# A nanobody against a cyanobacterial carrier protein

The target is a carrier domain-containing protein from Cyanobacteriota.

Target sequence: MKIQNQTTESNTNASSITTEDIQAWLVSYLAELLEISPEKIDVKVNFDRYGLDSSAAISLLSDLSVYIGCDIDPDSLYHYPTIERLTRYLGELEEITL

Starting nanobody, numbered sequentially rather than by an antibody scheme: QVQLQESGGGLVQAGGSLRLSCAASGSTSSILHAGWYRQAPGKQREFVAISGLIRAEYAGSVKGRFTISRDNAKNTVYLQMNSLEPEDTAVYYCNVQSKYSEYWGQGTQVTVSA

Computed backbone of the complex, before any changes:
């Protein structure tokens, strides 16, 4: 199963999605997109250093939005350009909106 | 922790079709990959199909005949099996992978008669 766990709910609390879940999801997503081992993904490296073009970035954010069950600002990769920073931001956002 | 329940197995004539279902419950948000393995009597468990976040992959022996898919609302993965052959007879197991853990269902029997 692709992470198609669509425990999307109207509240941004997608039934206990944690920041660790988001980070693991993003690592797995980028590894699959680049066709490399997840162990080669460094959460502190900018997405653009992995060659993530704007089309791929849009797809990533769209898929992530479905996974966590809330809309994500399309500028988020500009403001939070690593898995670590994006994950921290999204984890804080869920805590606040609860 | 993730609990898996397979269904949809049975007896079918060669050339027929079956659809297997695997319903996931528990900590389903931790699931990264899900797929199907099978084990025939006296043989080792073998890979059938897996769905990652972007792409599905299939064993060579089932490509073009089997399709893995999912239903987001039900936390369920499906294996559509077409053009079944007697060699497809096996217990089919659902498998789910998180970052650190692997979970298995109890299996569902598929029997394809000539």
């Amino acid at each position: 199963m692709k992470i198609q766990n669509q425990t999307t709910e109207s509240n941004t609390n997608a039934s206990s999605i944690t920041t660790e879940d988001i980070q693991a999801w993003l690592v797995s997503y980028l590894a699959e997109l680049l066709e490399i081992s997840p162990e080669k993904i460094d959460v502190k490296v900018n997405f653009d250093r992995y060659g993530l073009d704007s089309s791929a970035a849009i797809s990533l954010l769209s898929d992530l939005s479905v996974y966590i069950g809330c809309d994500i600002d399309p500028d988020s990769l500009y403001h939070y350009p690593t898995i670590e920073r994006l994950t921290r931001y999204l984890g804080e956002l869920e805590e606040i909106t609860l | 922790q993730v609990q898996l329940q397979e269904s949809g197995g049975g007896l079918v004539q060669a050339g027929g079709s079956l659809r297997l279902s695997c319903a996931a419950s528990g900590s389903t948000s931790s699931i990264l990959h899900a797929g199907w393995y099978r084990q025939a009597p006296g043989k080792q468990r073998e890979f059938v199909a897996i769905s990652g976040l972007i792409r599905a992959e299939y064993a060579g022996s089932v490509k073009g005949r089997f399709t893995i898919s999912r239903d987001n609302a039900k936390n369920t993965v499906y294996l559509q099996m077409n053009s079944l052959e007697p060699e497809d007879t096996a217990v089919y197991y659902c498998n789910v992978q998180s970052k650190y853990s692997e979970y298995w269902g109890q299996g569902t029997q598929v029997t394809v008669s000539a």

Every structure and effect described here comes from a computed model of the interface, not from measurement.

## The CDR1 and CDR2 loops

What do S29R and I31F do to the nanobody's CDR1? Together they reduce predicted binding. S29 rests against target I17 and hydrogen-bonds to target D21 and Y67, whereas the arginine only grazes the surface. Position 31 makes no lasting contact before or after. Only improvements carry forward, so the starting sequence remains the best design so far.

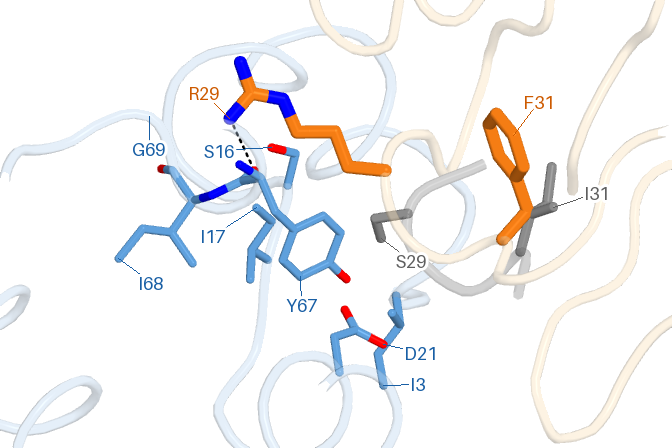
S29R and I31F near target I17, D21 and Y67, with old side chains in gray, new ones in orange and target residues in blue. Throughout, dashed lines are the polar contacts of just the one model drawn; the text follows the consensus of the predictions, so the two can differ.

Is there room for A34V, further along CDR1? The calculation strongly disfavors it and cannot place the nanobody reliably. A34 has no stable contact with the target, so the branched valine may instead disturb the nanobody's own packing.

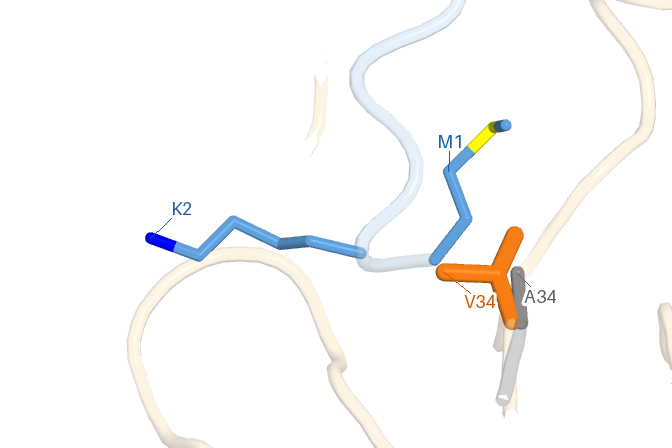
A34V overlaid on the earlier pose, with target M1 and K2.

How about S29P with L53G and I54D in CDR2? This is a far poorer predicted binder, with no clear binding mode. L53 lies against target W25, S28 and Y29, and I54 against target Y29, E32 and L33. Glycine and aspartate probably suit this largely hydrophobic patch badly, though the proline may share the blame.

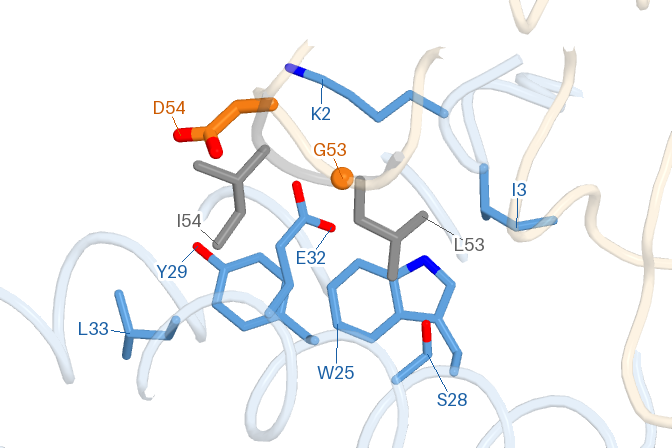
L53G and I54D overlaid on the earlier pose, by target W25, Y29 and L33.

What of G35P, L53E and I54V? Predicted binding falls sharply, and the pose is again uncertain. Glutamate would put a charge beside the target's aromatic rings, while proline could distort the nanobody at a position without regular target contact.

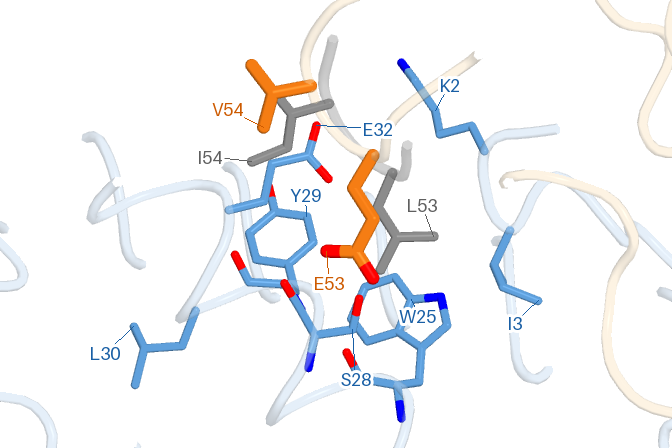
L53E and I54V superimposed on the earlier pose, near target W25, Y29 and E32.

And I31T, L53A and I54K? These are predicted to be highly deleterious, leaving no dependable model of the complex. Alanine would cover less of target W25 and Y29, and lysine would bring charge toward target L33, but neither effect is isolated.

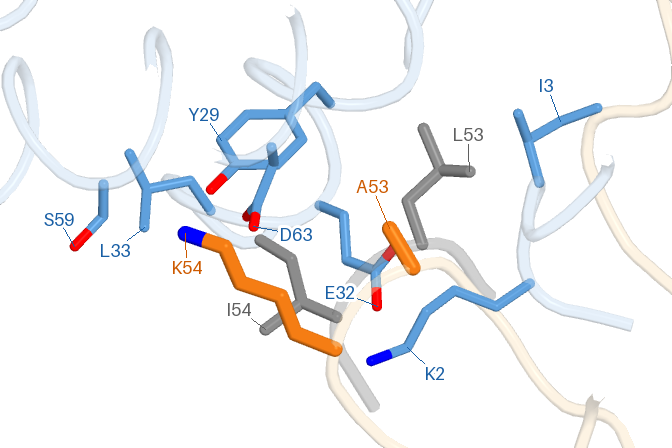
L53A and I54K on the earlier pose, with target Y29, E32 and L33.

## CDR1 and CDR3 along the target helix

What happens with one mutation in each loop, S29K, L53M and K99S? The combination is expected to enhance affinity and becomes the best design so far. In a shifted pose, K29 lies along target S16, I17 and Y67, hydrogen-bonding to the last. M53 preserves leucine's contacts, as a flexible hydrophobic side chain plausibly would. S99 largely lets go of target A24, and binder R55 loses its salt bridge to target E35. No single mutation can be given the credit.

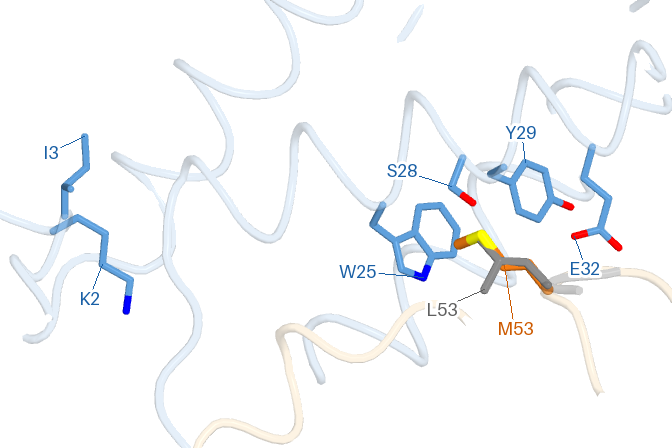
L53M beside target W25, S28, Y29 and E32.

Does adding S98L in CDR3 matter? Predicted binding is improved, and the mutation is kept. Neither residue holds on to the target, so the effect appears indirect. Binder K29 trades target I17 and its hydrogen bonds with target Y67 for a salt bridge to target D21, while binder S30 settles against that tyrosine.

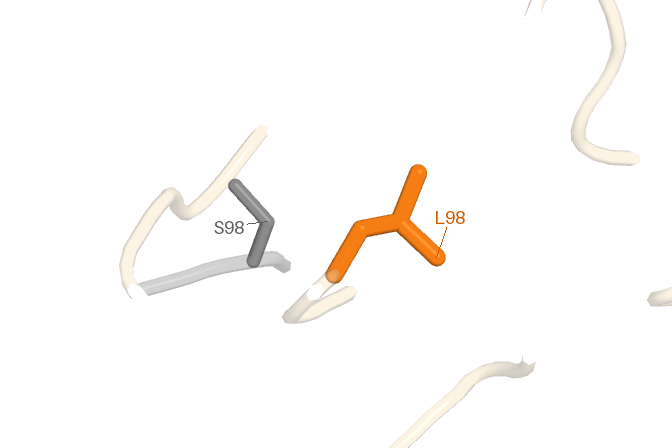
S98L, with no target residue close enough to show.

How does K29M compare? It is expected to reduce affinity. The pose moves, and methionine still touches target D21 but cannot form a salt bridge. This suggests that lysine's charge contributes something its length alone cannot.

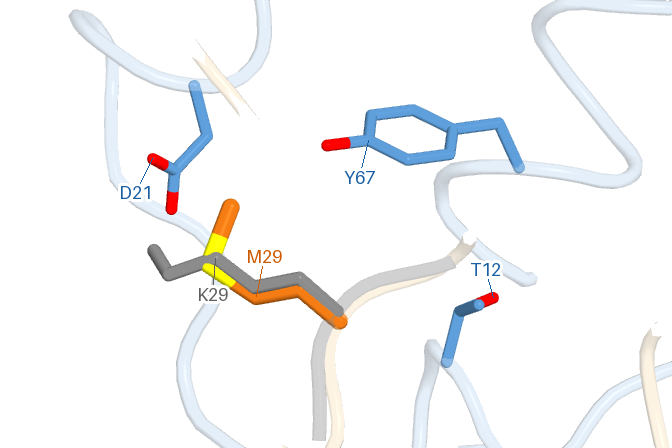
K29M with target T12, D21 and Y67.

What does L32Y do in CDR1? It makes a much poorer predicted binder. Leucine sits against target A24 and W25; tyrosine contacts target W25 and S28 and hydrogen-bonds to the W25 backbone. Meanwhile, CDR3 loses the hydrogen bonds from Q97 to target S28 and from S99 to target D21, plus Y100's contact with target E20. The larger ring seems to fit at that loop's expense.

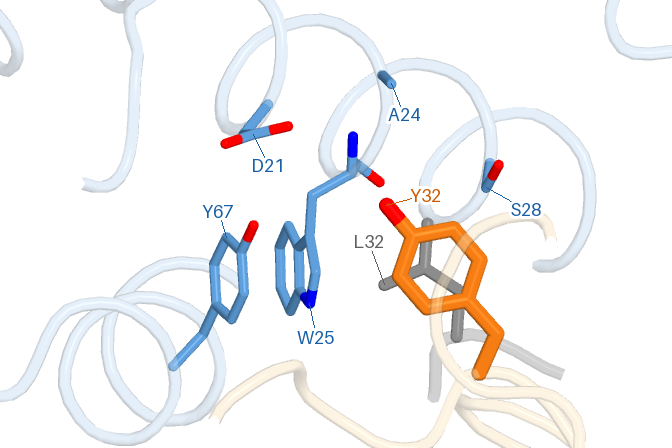
L32Y among target D21, A24, W25 and S28.

What if K29R is paired with S99A? Predicted binding is greatly reduced, and both positions lose target D21. Arginine keeps the positive charge but turns toward target S15, I17 and the backbone of Y67 and I68, while alanine lacks serine's hydrogen-bonding hydroxyl. The link from binder Q97 to target S28 also disappears.

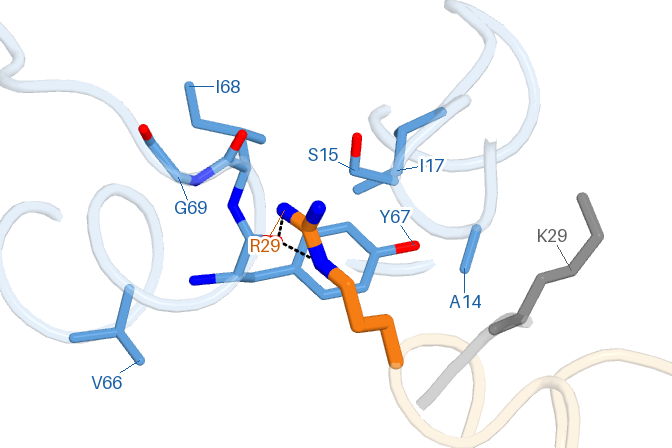
K29R near target S15, I17, Y67 and I68.

How does a smaller side chain fare, with L32T? The calculation disfavors it. Threonine gives up leucine's packing against target A24 and W25, probably because it is shorter and more polar. The nanobody shifts, and its T28 bonds to target D21 as its K29 and S99 lose contacts there.

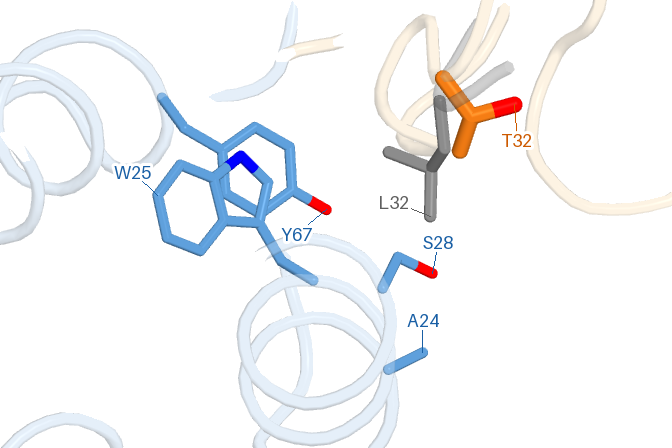
L32T with target A24, W25, S28 and Y67.

## The two ends of the target helix

What follows from G52N and R55Y in CDR2? The pair is predicted to be strongly deleterious, and no reliable pose emerges. G52 just brushes target E32, and R55 holds that residue through backbone hydrogen bonds. Either replacement could upset the loop shape that those bonds require.

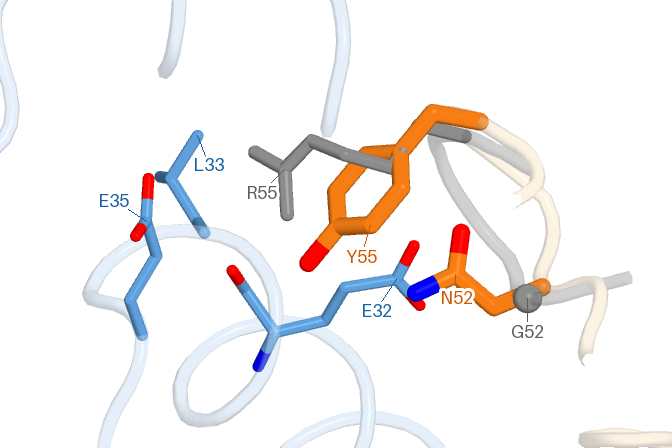
G52N and R55Y overlaid on the earlier pose, by target E32, L33 and E35.

How do K29L, I54V and Y100K work together? They are expected to reduce affinity substantially. V54 retains isoleucine's contacts, so suspicion falls more on the other two. L29 loses the salt bridge to target D21, and K100 abandons tyrosine's contacts with target E20, Q23 and A24.

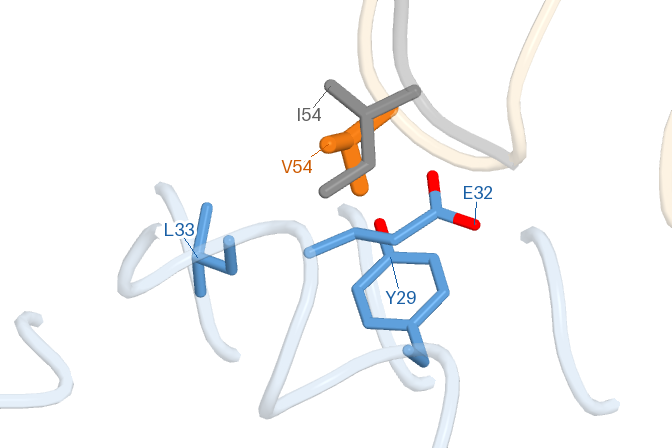
I54V against target Y29, E32 and L33.

What about K29H with L32V? The result is a far poorer predicted binder. Histidine, shorter than lysine and mostly uncharged, only skims target D21, and valine no longer rests on target A24 and W25. Binder R55 regains its salt bridge to target E35, evidently without making up the loss.

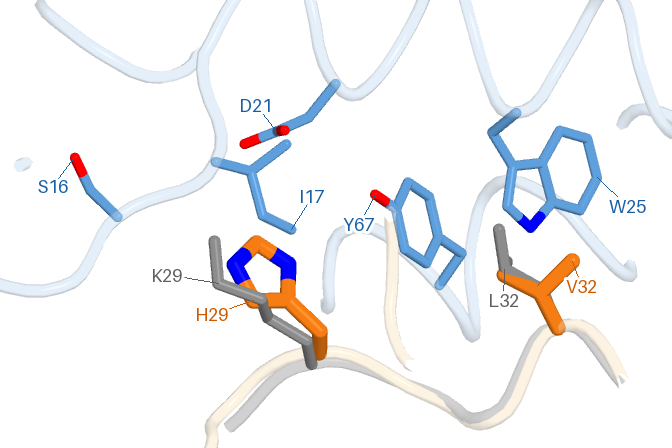
K29H and L32V near target D21, W25 and Y67, with the old binder laid onto the new pose.

What comes of I54N and S99H? The calculation heavily disfavors them and finds no convincing placement. Asparagine would put a polar amide against target Y29 and L33, and the bulkier histidine may not reproduce serine's bond to target D21.

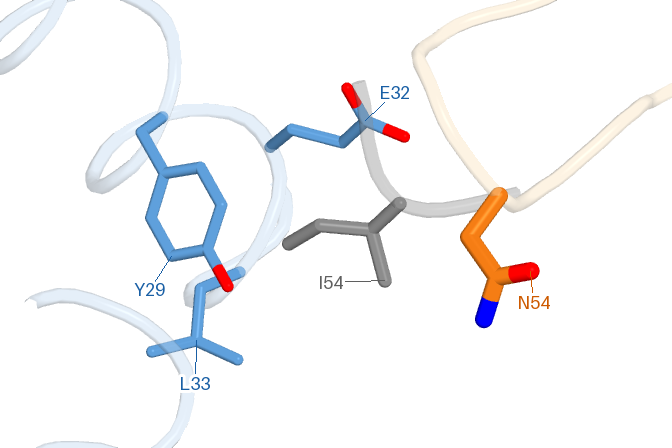
I54N on the earlier pose, beside target Y29, E32 and L33.

## CDR3 at the edge of the interface

What is the effect of A56T in CDR2 with Y100A in CDR3? The pair is predicted to be beneficial, making this the best design so far. Position 56 has no persistent target contact either way, and alanine sheds tyrosine's hold on target E20 and Q23, only grazing A24. As the pose adjusts, binder R55 gains packing against target E32 and binder S30 leaves target Y67. These contacts do not readily explain the gain.

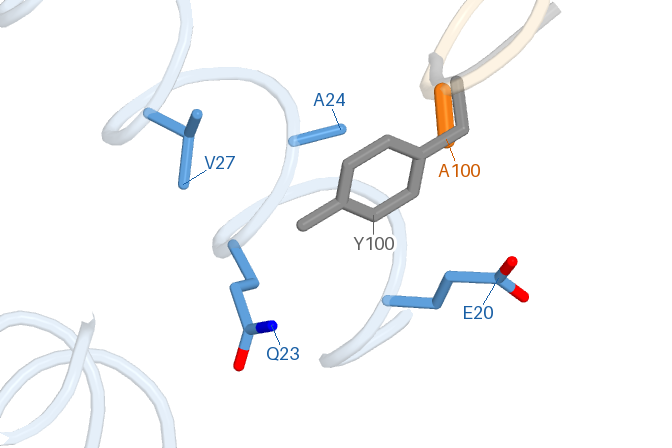
Y100A near target E20, Q23 and A24.

Building on that, what do G52K and A100M bring? Predicted binding is reduced, even though K52 now presses against target E32 and M100 reaches target E20. The pose shifts, and binder R55 moves its packing from target E32 to E35. Added contact need not mean a better overall fit.

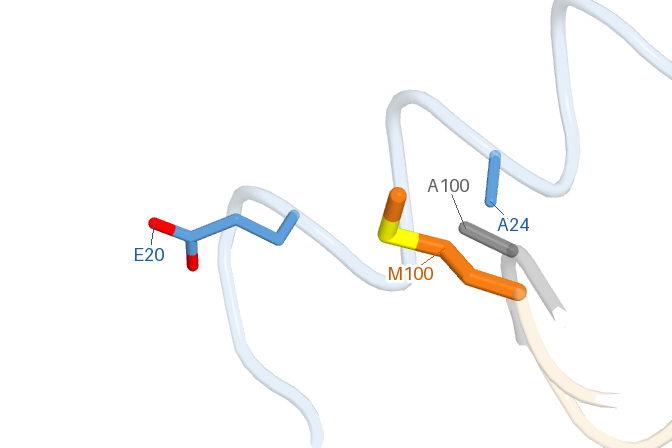
A100M with target E20 and A24.

How do K29H, I54Y and S99Y fare? They are expected to reduce affinity greatly, and the binding mode becomes uncertain. Both partners of target D21 are replaced at once. Tyrosine may also be too large for isoleucine's place by target Y29 and L33, though this design cannot separate the causes.

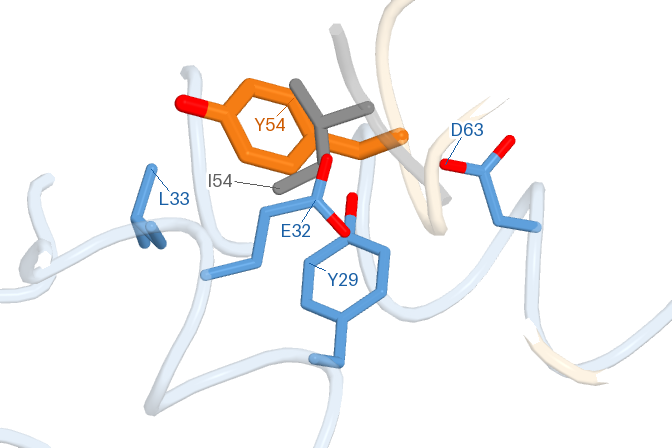
I54Y beside target Y29, E32 and L33.

And S99P alone? It is strongly disfavored by the calculation. Proline touches target D21 but cannot donate serine's hydrogen bond. The pose changes and binder Q97 loses its bond to target S28, suggesting that the rigid ring also reshapes CDR3.

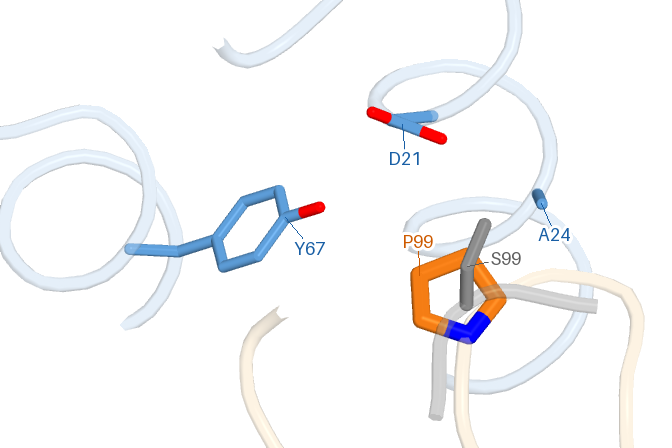
S99P near target D21 and A24, with the old binder laid onto the new pose.

## The whole interface

The best design overall carries S29K, L53M, A56T, S98L, K99S and Y100A. It is a far better predicted binder than the starting nanobody, and its interface is modelled with confidence.

Final sequence: QVQLQESGGGLVQAGGSLRLSCAASGSTKSILHAGWYRQAPGKQREFVAISGMIRTEYAGSVKGRFTISRDNAKNTVYLQMNSLEPEDTAVYYCNVQLSASEYWGQGTQVTVSA

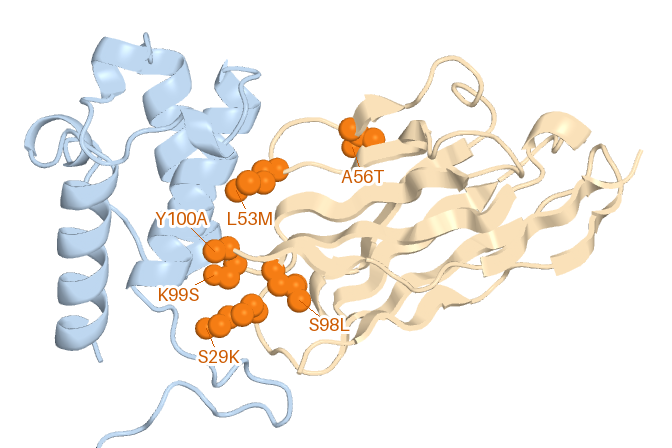
The final complex, with the target in pale blue, the binder in pale orange and the mutated side chains as orange spheres.

The predictions favor hydrophobic side chains along the target helix: binder L32 on target W25, M53 on target W25, S28 and Y29, and I54 on target Y29, E32 and L33. Polar contacts complete the site. Target D21 takes a salt bridge from binder K29 and a hydrogen bond from binder S99, and target S28 takes a hydrogen bond from binder Q97. At the far end, the CDR2 backbone bonds to target E32, and binder R55 pairs with target E35. Leucine at binder position 98 is favored too, apparently indirectly.

On the binder, the calculations argue against removing the charge at 29, exchanging L32 for tyrosine or threonine, and introducing valine at 34 or proline at 99. Designs with tiny or charged residues at 53, or polar or charged ones at 54, are also strongly disfavored, although those mutations always come with others. Overall, the predictions favor medium-sized hydrophobic residues over the target's W25, Y29 and L33, with a lysine and a serine holding its D21.